Designing a minibinder against hemerythrin

The target is hemerythrin from an Acidobacteriota bacterium.

Target sequence: MDATTLLKNDHDAVRALFRAFAEAGADAVSRRTLYRTIRQELQLHSRLEEQVFYPAVMRVRAEPAREAVREALEDHHVMDGLLAELDQLEPEDASYSEKMRALQASVERHIEEEESAMFAQARIHLTDERLERLGRDMAALKESLGGDGVGPGARRESTTTGV

Starting binder sequence: DELAEIMLFLRRIKIALLILYVALKRKLRRVQEKIKNSDDGDDEELKYEEKRLMKEIKIVGKLIKEIEKLREELAKMQRERDRRDRDRRRDR

The two are predicted to dock like this:
């Protein structure tokens, strides 16, 4: 599976989770479970991009590709800030829905730009073989980081911050 | 590699099942709330719905657990394969 397919599959999963979050309405139990899953998937996805995909795109030494990576990293910084704020809120807090909508909008804009501009640059400048290797590297990394048991970060013991 | 791709596919299925599980649990809580607020004893349809939802939730929960078990077995196979590959390189 090539790198762009792997990343698009991650984007689709995150979109489905946000849709489920919106459908949950004010149900705090659903909100807590879905947010925790969204956070885990976003953080894992961003790490694959930052450690494997973005460095490969930066190395093609084409300015449109480099600009796309710089913008994507700025998007990750914005999303990290929103996640940090949400981690300090309870689903019942008045600002929780607003912050989740802001996160969703940021993630959706990031996905749209990445799947258009950055993927186009990757397909222009990287061979199919290189995209397949990057996909294998990200697949192995994803399972290494998320494979401590039964699903996406499910066995994260009480280490909740700063570790 | 085929093992890592299968494990990613199972992860995607698990996320989809989790979304369904959450939706079913939310619907069950709504039905149980309606039963609690019904003082007329006119809640036979709601109690039937409650039982049906409990069965569906149990099935989806089992599927999630079975997928978790399968992913763990594949992870063991991947670790064993990686150990053999390291030993092969060392023996050269």
């Amino acid at each position: 599976m090539d790198a762009t397919t792997l990343l698009k599959n991650d984007h689709d999963a995150v979109r489905a989770l946000f849709r489920a979050f919106a459908e949950a309405g004010a149900d705090a139990v659903s909100r807590r479970t879905l947010y925790r899953t969204i956070r885990q998937e976003l953080q894992l996805h961003s790490r694959l991009e930052e450690q494997v995909f973005y460095p490969a795109v930066m190395r093609v030494r084409a300015e449109p590709a480099r600009e796309a990576v710089r913008e994507a990293l700025e998007d990750h910084h914005v999303m990290d800030g929103l996640l940090a704020e949400l981690d300090q809120l309870e689903p019942e807090d008045a600002s929780y829905s607003e912050k989740m909508r802001a996160l969703q909008a940021s993630v959706e804009r990031h996905i749209e730009e990445e799947e258009s501009a950055m993927f186009a640059q990757a397909r222009i400048h990287l061979t199919d073989e290189r995209l397949e290797r990057l996909g294998r590297d990200m697949a192995a990394l994803k399972e290494s980081l998320g494979g401590d048991g039964v699903g996406p970060g499910a066995r994260r013991e009480s280490t909740t911050t700063g570790v | 590699d085929e093992l890592a791709e299968i494990m990613l596919f199972l992860r995607r299925i698990k996320i989809a099942l989790l979304i369904l599980y959450v939706a079913l649990k939310r619907k069950l809580r709504r039905v149980q709330e309606k039963i609690k607020n019904s003082d007329d004893g006119d809640d036979e349809e709601l109690k039937y719905e409650e039982k049906r939802l409990m069965k569906e939730i149990k099935i989806v929960g089992k599927l999630i657990k079975e997928i978790e078990k399968l992913r763990e077995e594949l992870a063991k196979m991947q670790r064993e394969r990686d150990r053999r590959d390291r030993d092969r390189r060392r023996d050269r």

All structures and binding effects described here are computed predictions, and none has been measured.

We begin with Glu5→Ala, in the binder's first helix, where the glutamate hydrogen-bonds to the backbone of target Met1. The predicted effect on affinity is detrimental. Alanine makes no lasting contact, so the lost bond is the likely cost. The starting design remains the parent sequence, the best so far and the basis for the next variant.

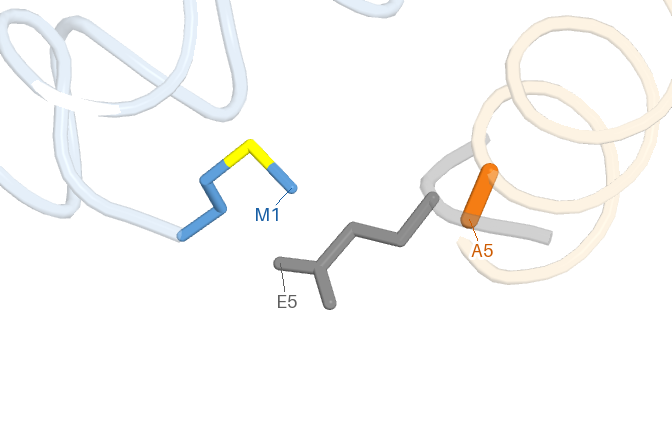
Binder Glu5→Ala beside target Met1, with the old side chain gray, the new one orange and the target blue. In every panel, a dashed line is a polar contact in that particular model; a bond that most other predictions lack is treated as absent in the text.

Next come Arg11→His and Arg29→Ser, both in the first helix. Arg11 forms a salt bridge with target Glu41 and lies against Lys142, while Arg29 pairs with target Asp27, touches Val29 and hydrogen-bonds to Ser30. With these swaps, predicted binding comes out far weaker than for the parent sequence. The binder can no longer be placed reliably. Losing both salt bridges is a plausible cause, but neither swap can be blamed alone.

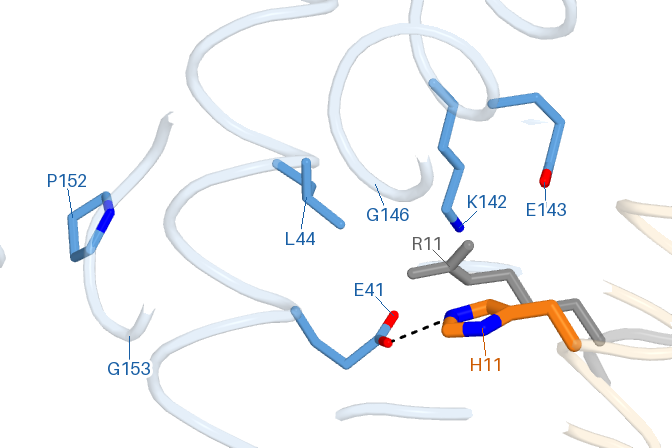
Binder Arg11→His near target Glu41, Lys142 and Glu143.

Another variant combines Arg12→Tyr and Leu18→Ile, at first-helix positions that rest on target Asn9 and Thr37 respectively. The pair is predicted to enhance affinity and becomes the parent sequence. Tyr12 lies against target Asn9 and Ala13 and hydrogen-bonds to Asp10, whereas Ile18 only grazes the target. The binder also shifts, so its Lys14 pairs with target Asp148 and its Leu8 leaves target Ala139. A ring with a polar tip may suit the patch around Tyr12, though its contribution is not isolated.

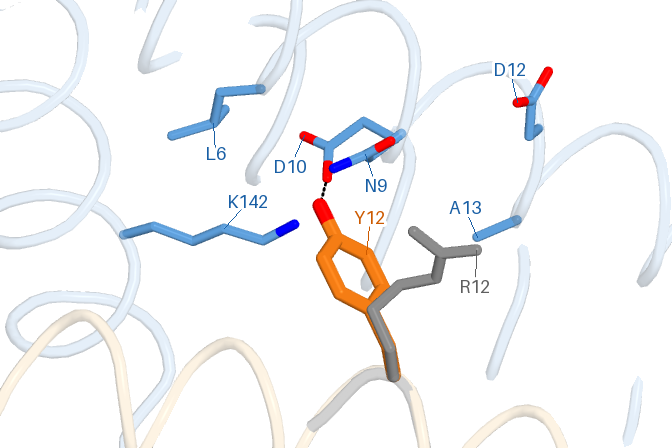
Binder Arg12→Tyr with target Asn9, Asp10 and Ala13.

Now consider Ile15→Ser with Arg26→Ala. Ile15, midway along the first helix, sits against target Leu17 and Glu41, and Arg26 touches target Glu23 and bonds to its backbone. The modelled variant performs far worse than the parent sequence. Ser15 only brushes target Leu17, Ala26 has no stable partner, and binder Lys14 loses its salt bridge. Small, polar serine probably leaves a hydrophobic contact unfilled, although the two effects are not separated here.

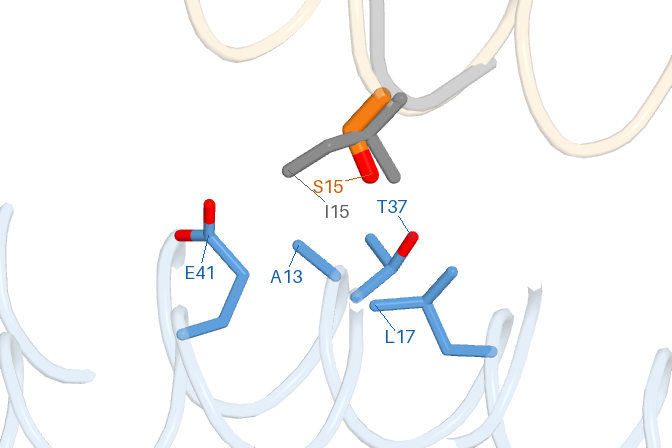
Binder Ile15→Ser among target Ala13, Leu17, Thr37 and Glu41.

Tyr12→Glu and Glu68→Asp alter the tyrosine bonded to target Asp10 and a second-helix glutamate lying against the similarly charged target Asp148. Following these swaps, the complex is expected to be far less stable. No dependable binding arrangement emerges. One reading is that Glu12 gives up the ring's packing and repels target Asp10, but Asp68 in the binder may contribute too.

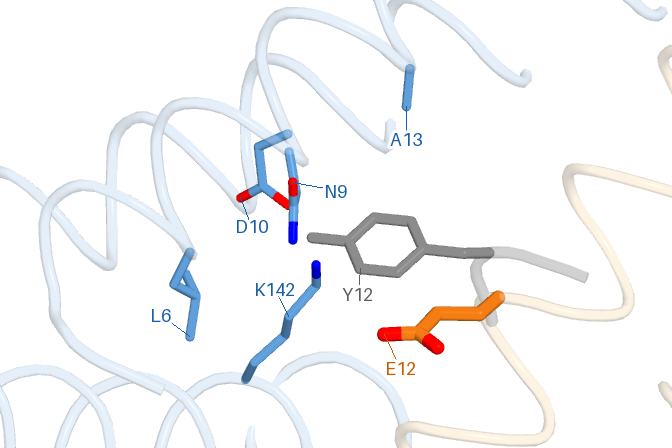
Binder Tyr12→Glu near target Asn9, Asp10 and Ala13.

Take Ala4→Leu, Tyr21→Phe and Val22→Ala together, all in the first helix. Ala4 meets target Ala139 and Ala140, Tyr21 has no consistent contact, and Val22 meets target Ser30 and Leu34. Once these are introduced, the design becomes a tighter binder in the prediction, and all three are carried forward. Leu4 additionally reaches target Glu143, Phe21 still lacks a partner, and Ala22 keeps only target Leu34. Binder Arg26 also gains a salt bridge to target Glu23. Leucine's greater reach may help, but the credit belongs to the set.

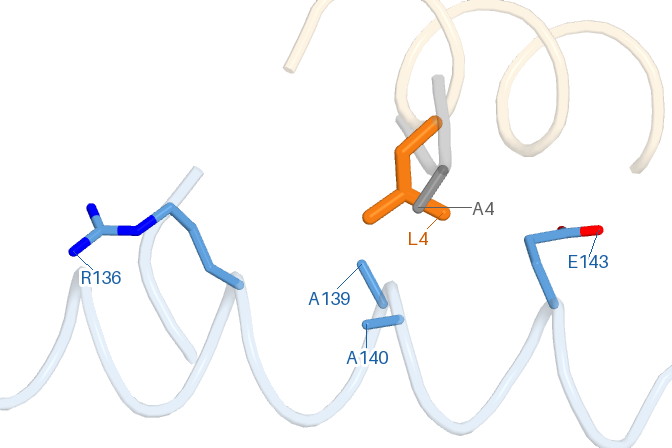
Binder Ala4→Leu beside target Ala139, Ala140 and Glu143.

Lys25→Leu replaces a first-helix lysine that only skims target Asp27 and Ser30. No effect on affinity is expected, and the parent sequence stays. Leucine settles against target Val29, while binder Arg26 loses its salt bridge to target Glu23, so gain and loss may cancel.

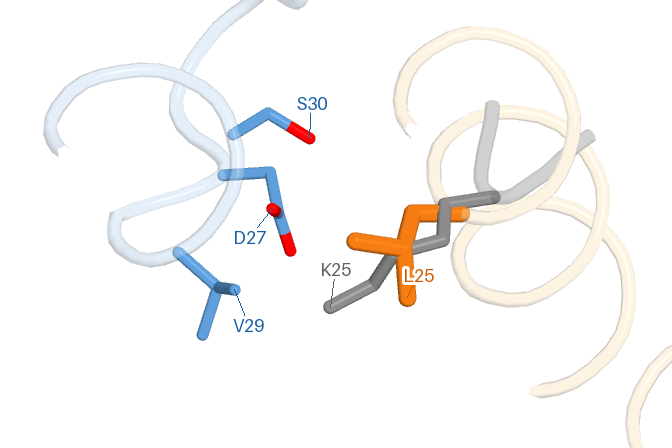
Binder Lys25→Leu with target Asp27, Val29 and Ser30.

Leu8→Lys and Ile19→Val change two hydrophobic residues of the first helix. Leu8 leans on target Lys142, and Ile19 covers target Ala16, Leu17 and Ala20. Computed binding comes out far weaker than for the parent sequence. Lys8 merely grazes target Glu143, Val19 retains only target Ala20, and binder Leu4 leaves target Ala139. Valine may be too short for its site, and the new lysine may be repelled by target Lys142.

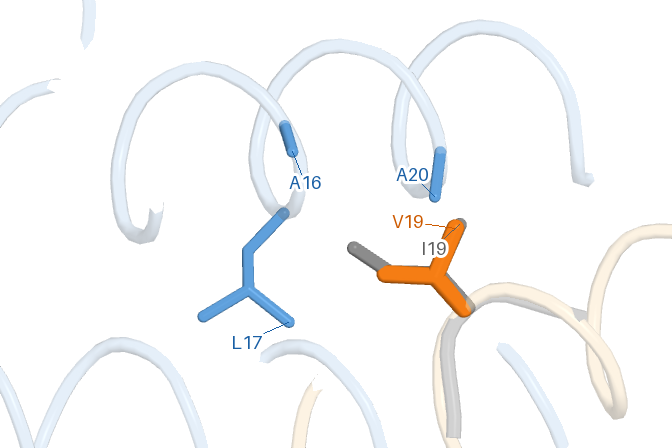
Binder Ile19→Val facing target Ala16, Leu17 and Ala20.

The next variant carries Leu4→Val, Ile15→Val and Arg71→Thr. Leu4 touches target Ala139, Ala140 and Glu143, Ile15 touches target Ala13, Leu17 and Glu41, and Arg71 reaches from the second helix to pair with target Glu143. The combination is predicted to reduce affinity. Val4 loses target Glu143, Val15 loses target Ala13, and Thr71 falls out of contact. Each side chain is smaller, so lost reach and the missing salt bridge are likely explanations.

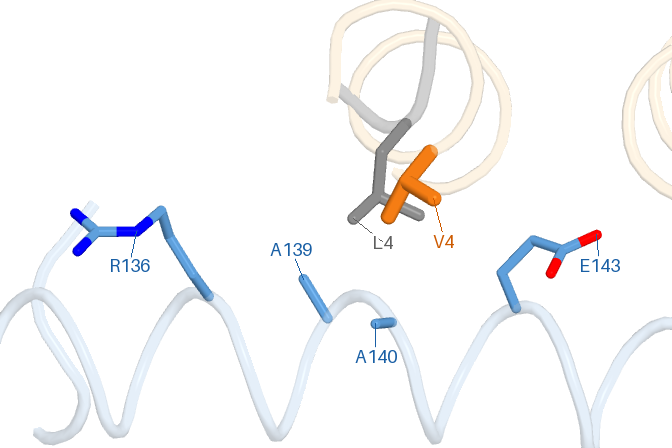
Binder Leu4→Val beside target Ala139, Ala140 and Glu143.

Lys25→Arg returns to the lysine that skims target Asp27 and Ser30. This variant is predicted to perform better than the parent sequence and replaces it. Arg25 forms a salt bridge with target Asp27 and rests on Val29. Elsewhere, binder Arg11 pairs with target Glu143, and binder Ile18 and Phe21 meet target Thr37 and Val29 respectively. This single swap earns the credit, probably because arginine combines a direct polar bond with packing, where leucine offers packing alone.

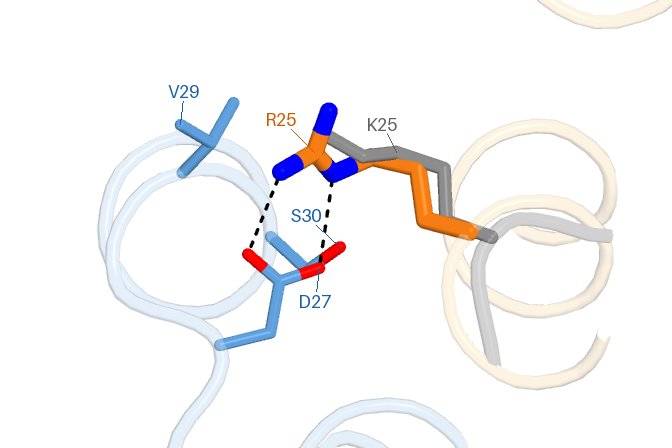
Binder Lys25→Arg with target Asp27, Val29 and Ser30.

Now take Leu4→Tyr, Arg11→Tyr and Arg25→Asn. Leu4 covers target Ala139, Ala140 and Glu143. Arg11 bridges target Glu41 and Glu143 and bonds to the Gly146 backbone, and Arg25 holds target Asp27 and Val29. Following these swaps, the modelled complex is less stable. Tyr4 loses target Ala139, and Asn25 makes only glancing contact. Tyr11 hydrogen-bonds to target Glu41 and touches Leu44 and Lys142, but these contacts apparently do not make up for the variant's lost salt bridges and packing.

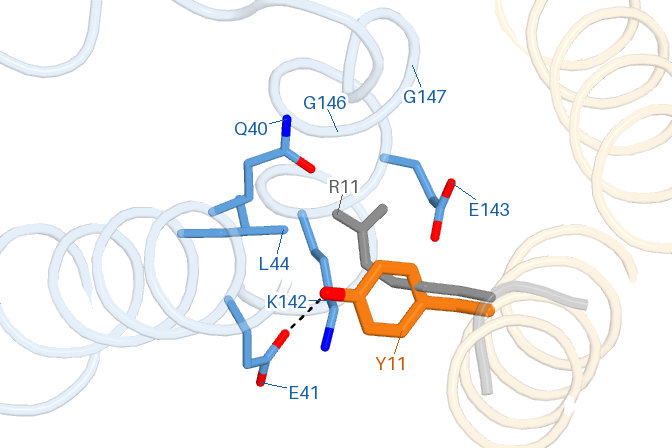
Binder Arg11→Tyr among target Glu41, Leu44, Lys142 and Glu143.

Leu8→Gln alone changes the residue leaning on target Lys142. The design is predicted to become neither a tighter nor a weaker binder, so leucine stays. Gln8 lies against target Ala139 and Glu143, while binder Arg11 loses its bond to target Gly146. The position seems to accept a neutral polar side chain that can still pack.

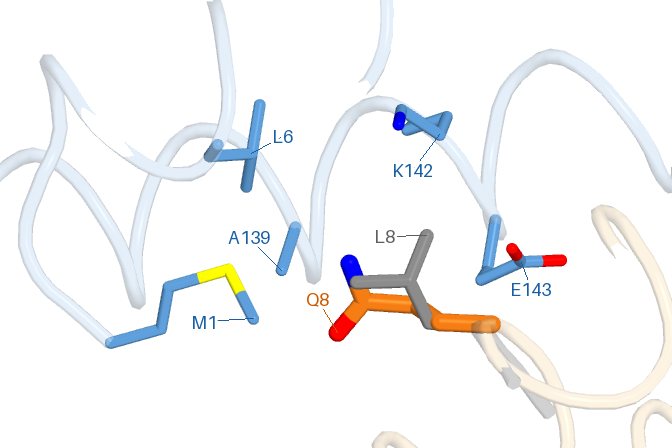
Binder Leu8→Gln near target Ala139, Lys142 and Glu143.

Met7→Ile, Arg29→Phe and Glu68→Lys span both helices. Met7 touches target Glu143, Arg29 touches target Asp27 and bonds to the Ala24 backbone, and Glu68 lies on target loop residues Gly149 and Val150. No effect on affinity is expected, and none is kept. Ile7 preserves its contact, Phe29 finds no regular partner, and Lys68 moves to target Asp148, which also pairs with binder Arg71. New loop contacts may offset the losses.

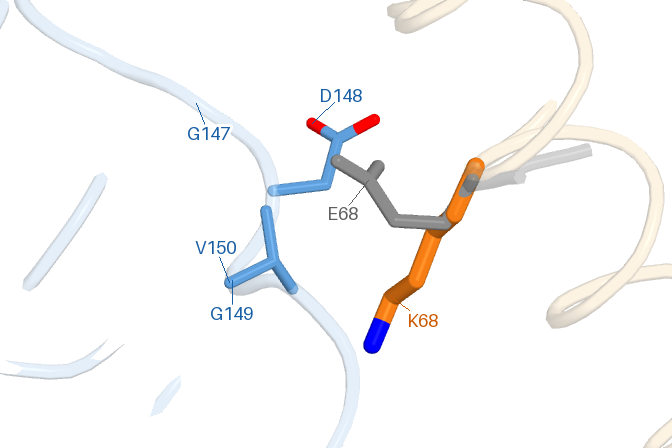
Binder Glu68→Lys beside target Asp148, Gly149 and Val150.

Consider Arg25→His, Glu45→Asp and Gln78→Tyr. Arg25 engages target Asp27 and Val29, while the other two, in the second helix, have no persistent contacts. The variant is predicted to perform on par with the parent sequence and is set aside. His25 hydrogen-bonds to target Asp27 and still touches Val29, Asp45 remains unengaged, and Tyr78 brushes target Ala140. Histidine may therefore preserve arginine's mix of polar bonding and packing.

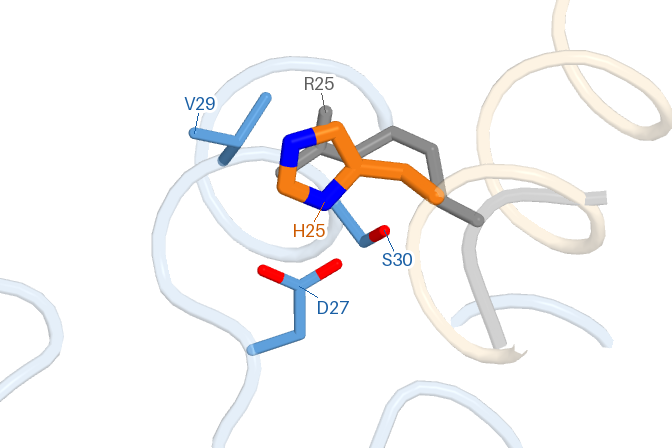
Binder Arg25→His with target Asp27, Val29 and Ser30.

Another variant joins Arg26→Ala, Arg29→His and Glu68→Lys. Arg26 rests on target Glu23, Arg29 on target Ala24 and Asp27, and Glu68 on target Gly149 and Val150. The computed complex is about equally stable, so the parent sequence stands. Ala26 scarcely reaches target Glu23, His29 hydrogen-bonds to target Asp27, and Lys68 meets target Asp148. Since Ala26 is tolerated here, Ile15→Ser is the likelier cause of the earlier large loss when those two were paired.

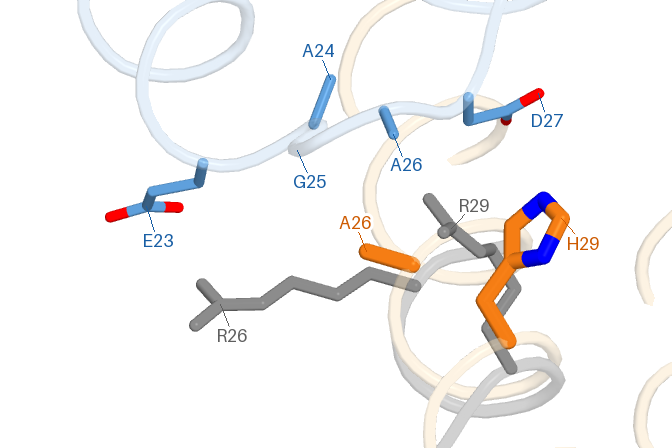
Binder Arg29→His and Arg26→Ala near target Glu23, Ala24 and Asp27.

The best design overall carries Ala4→Leu, Arg12→Tyr, Leu18→Ile, Tyr21→Phe, Val22→Ala and Lys25→Arg. It is predicted to bind far better than the start, and its interface is modelled with confidence.

Final binder sequence: DELLEIMLFLRYIKIALIILFAALRRKLRRVQEKIKNSDDGDDEELKYEEKRLMKEIKIVGKLIKEIEKLREELAKMQRERDRRDRDRRRDR

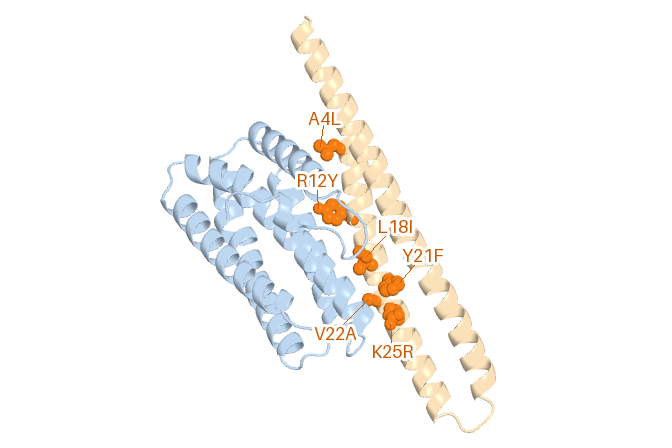
The final complex, with the target pale blue, the binder pale orange and side chains that differ from the start as orange spheres.

The predictions favor a binder whose first helix carries most of the interface, with a hydrophobic middle. Isoleucines at binder positions 15 and 19 cover the area around target Leu17, and leucine at position 4 spans target Ala139, Ala140 and Glu143. Around these, the target's acidic residues call for partners: binder Arg11 for target Glu41 and Glu143, binder Tyr12 for target Asp10, binder Arg25 for target Asp27, and binder Arg71 for target Glu143. Of these preferences, only Arg25 rests on a single swap. Binder positions 7, 26, 29 and 68 appear more permissive, and position 8 accepts glutamine.

The predictions argue against shrinking binder residues 4, 15 or 19, replacing Arg11, or placing an acid at 12 or lysine at 8, although each warning comes from combined swaps. Alanine at position 5 is also disfavored, at least in the starting design.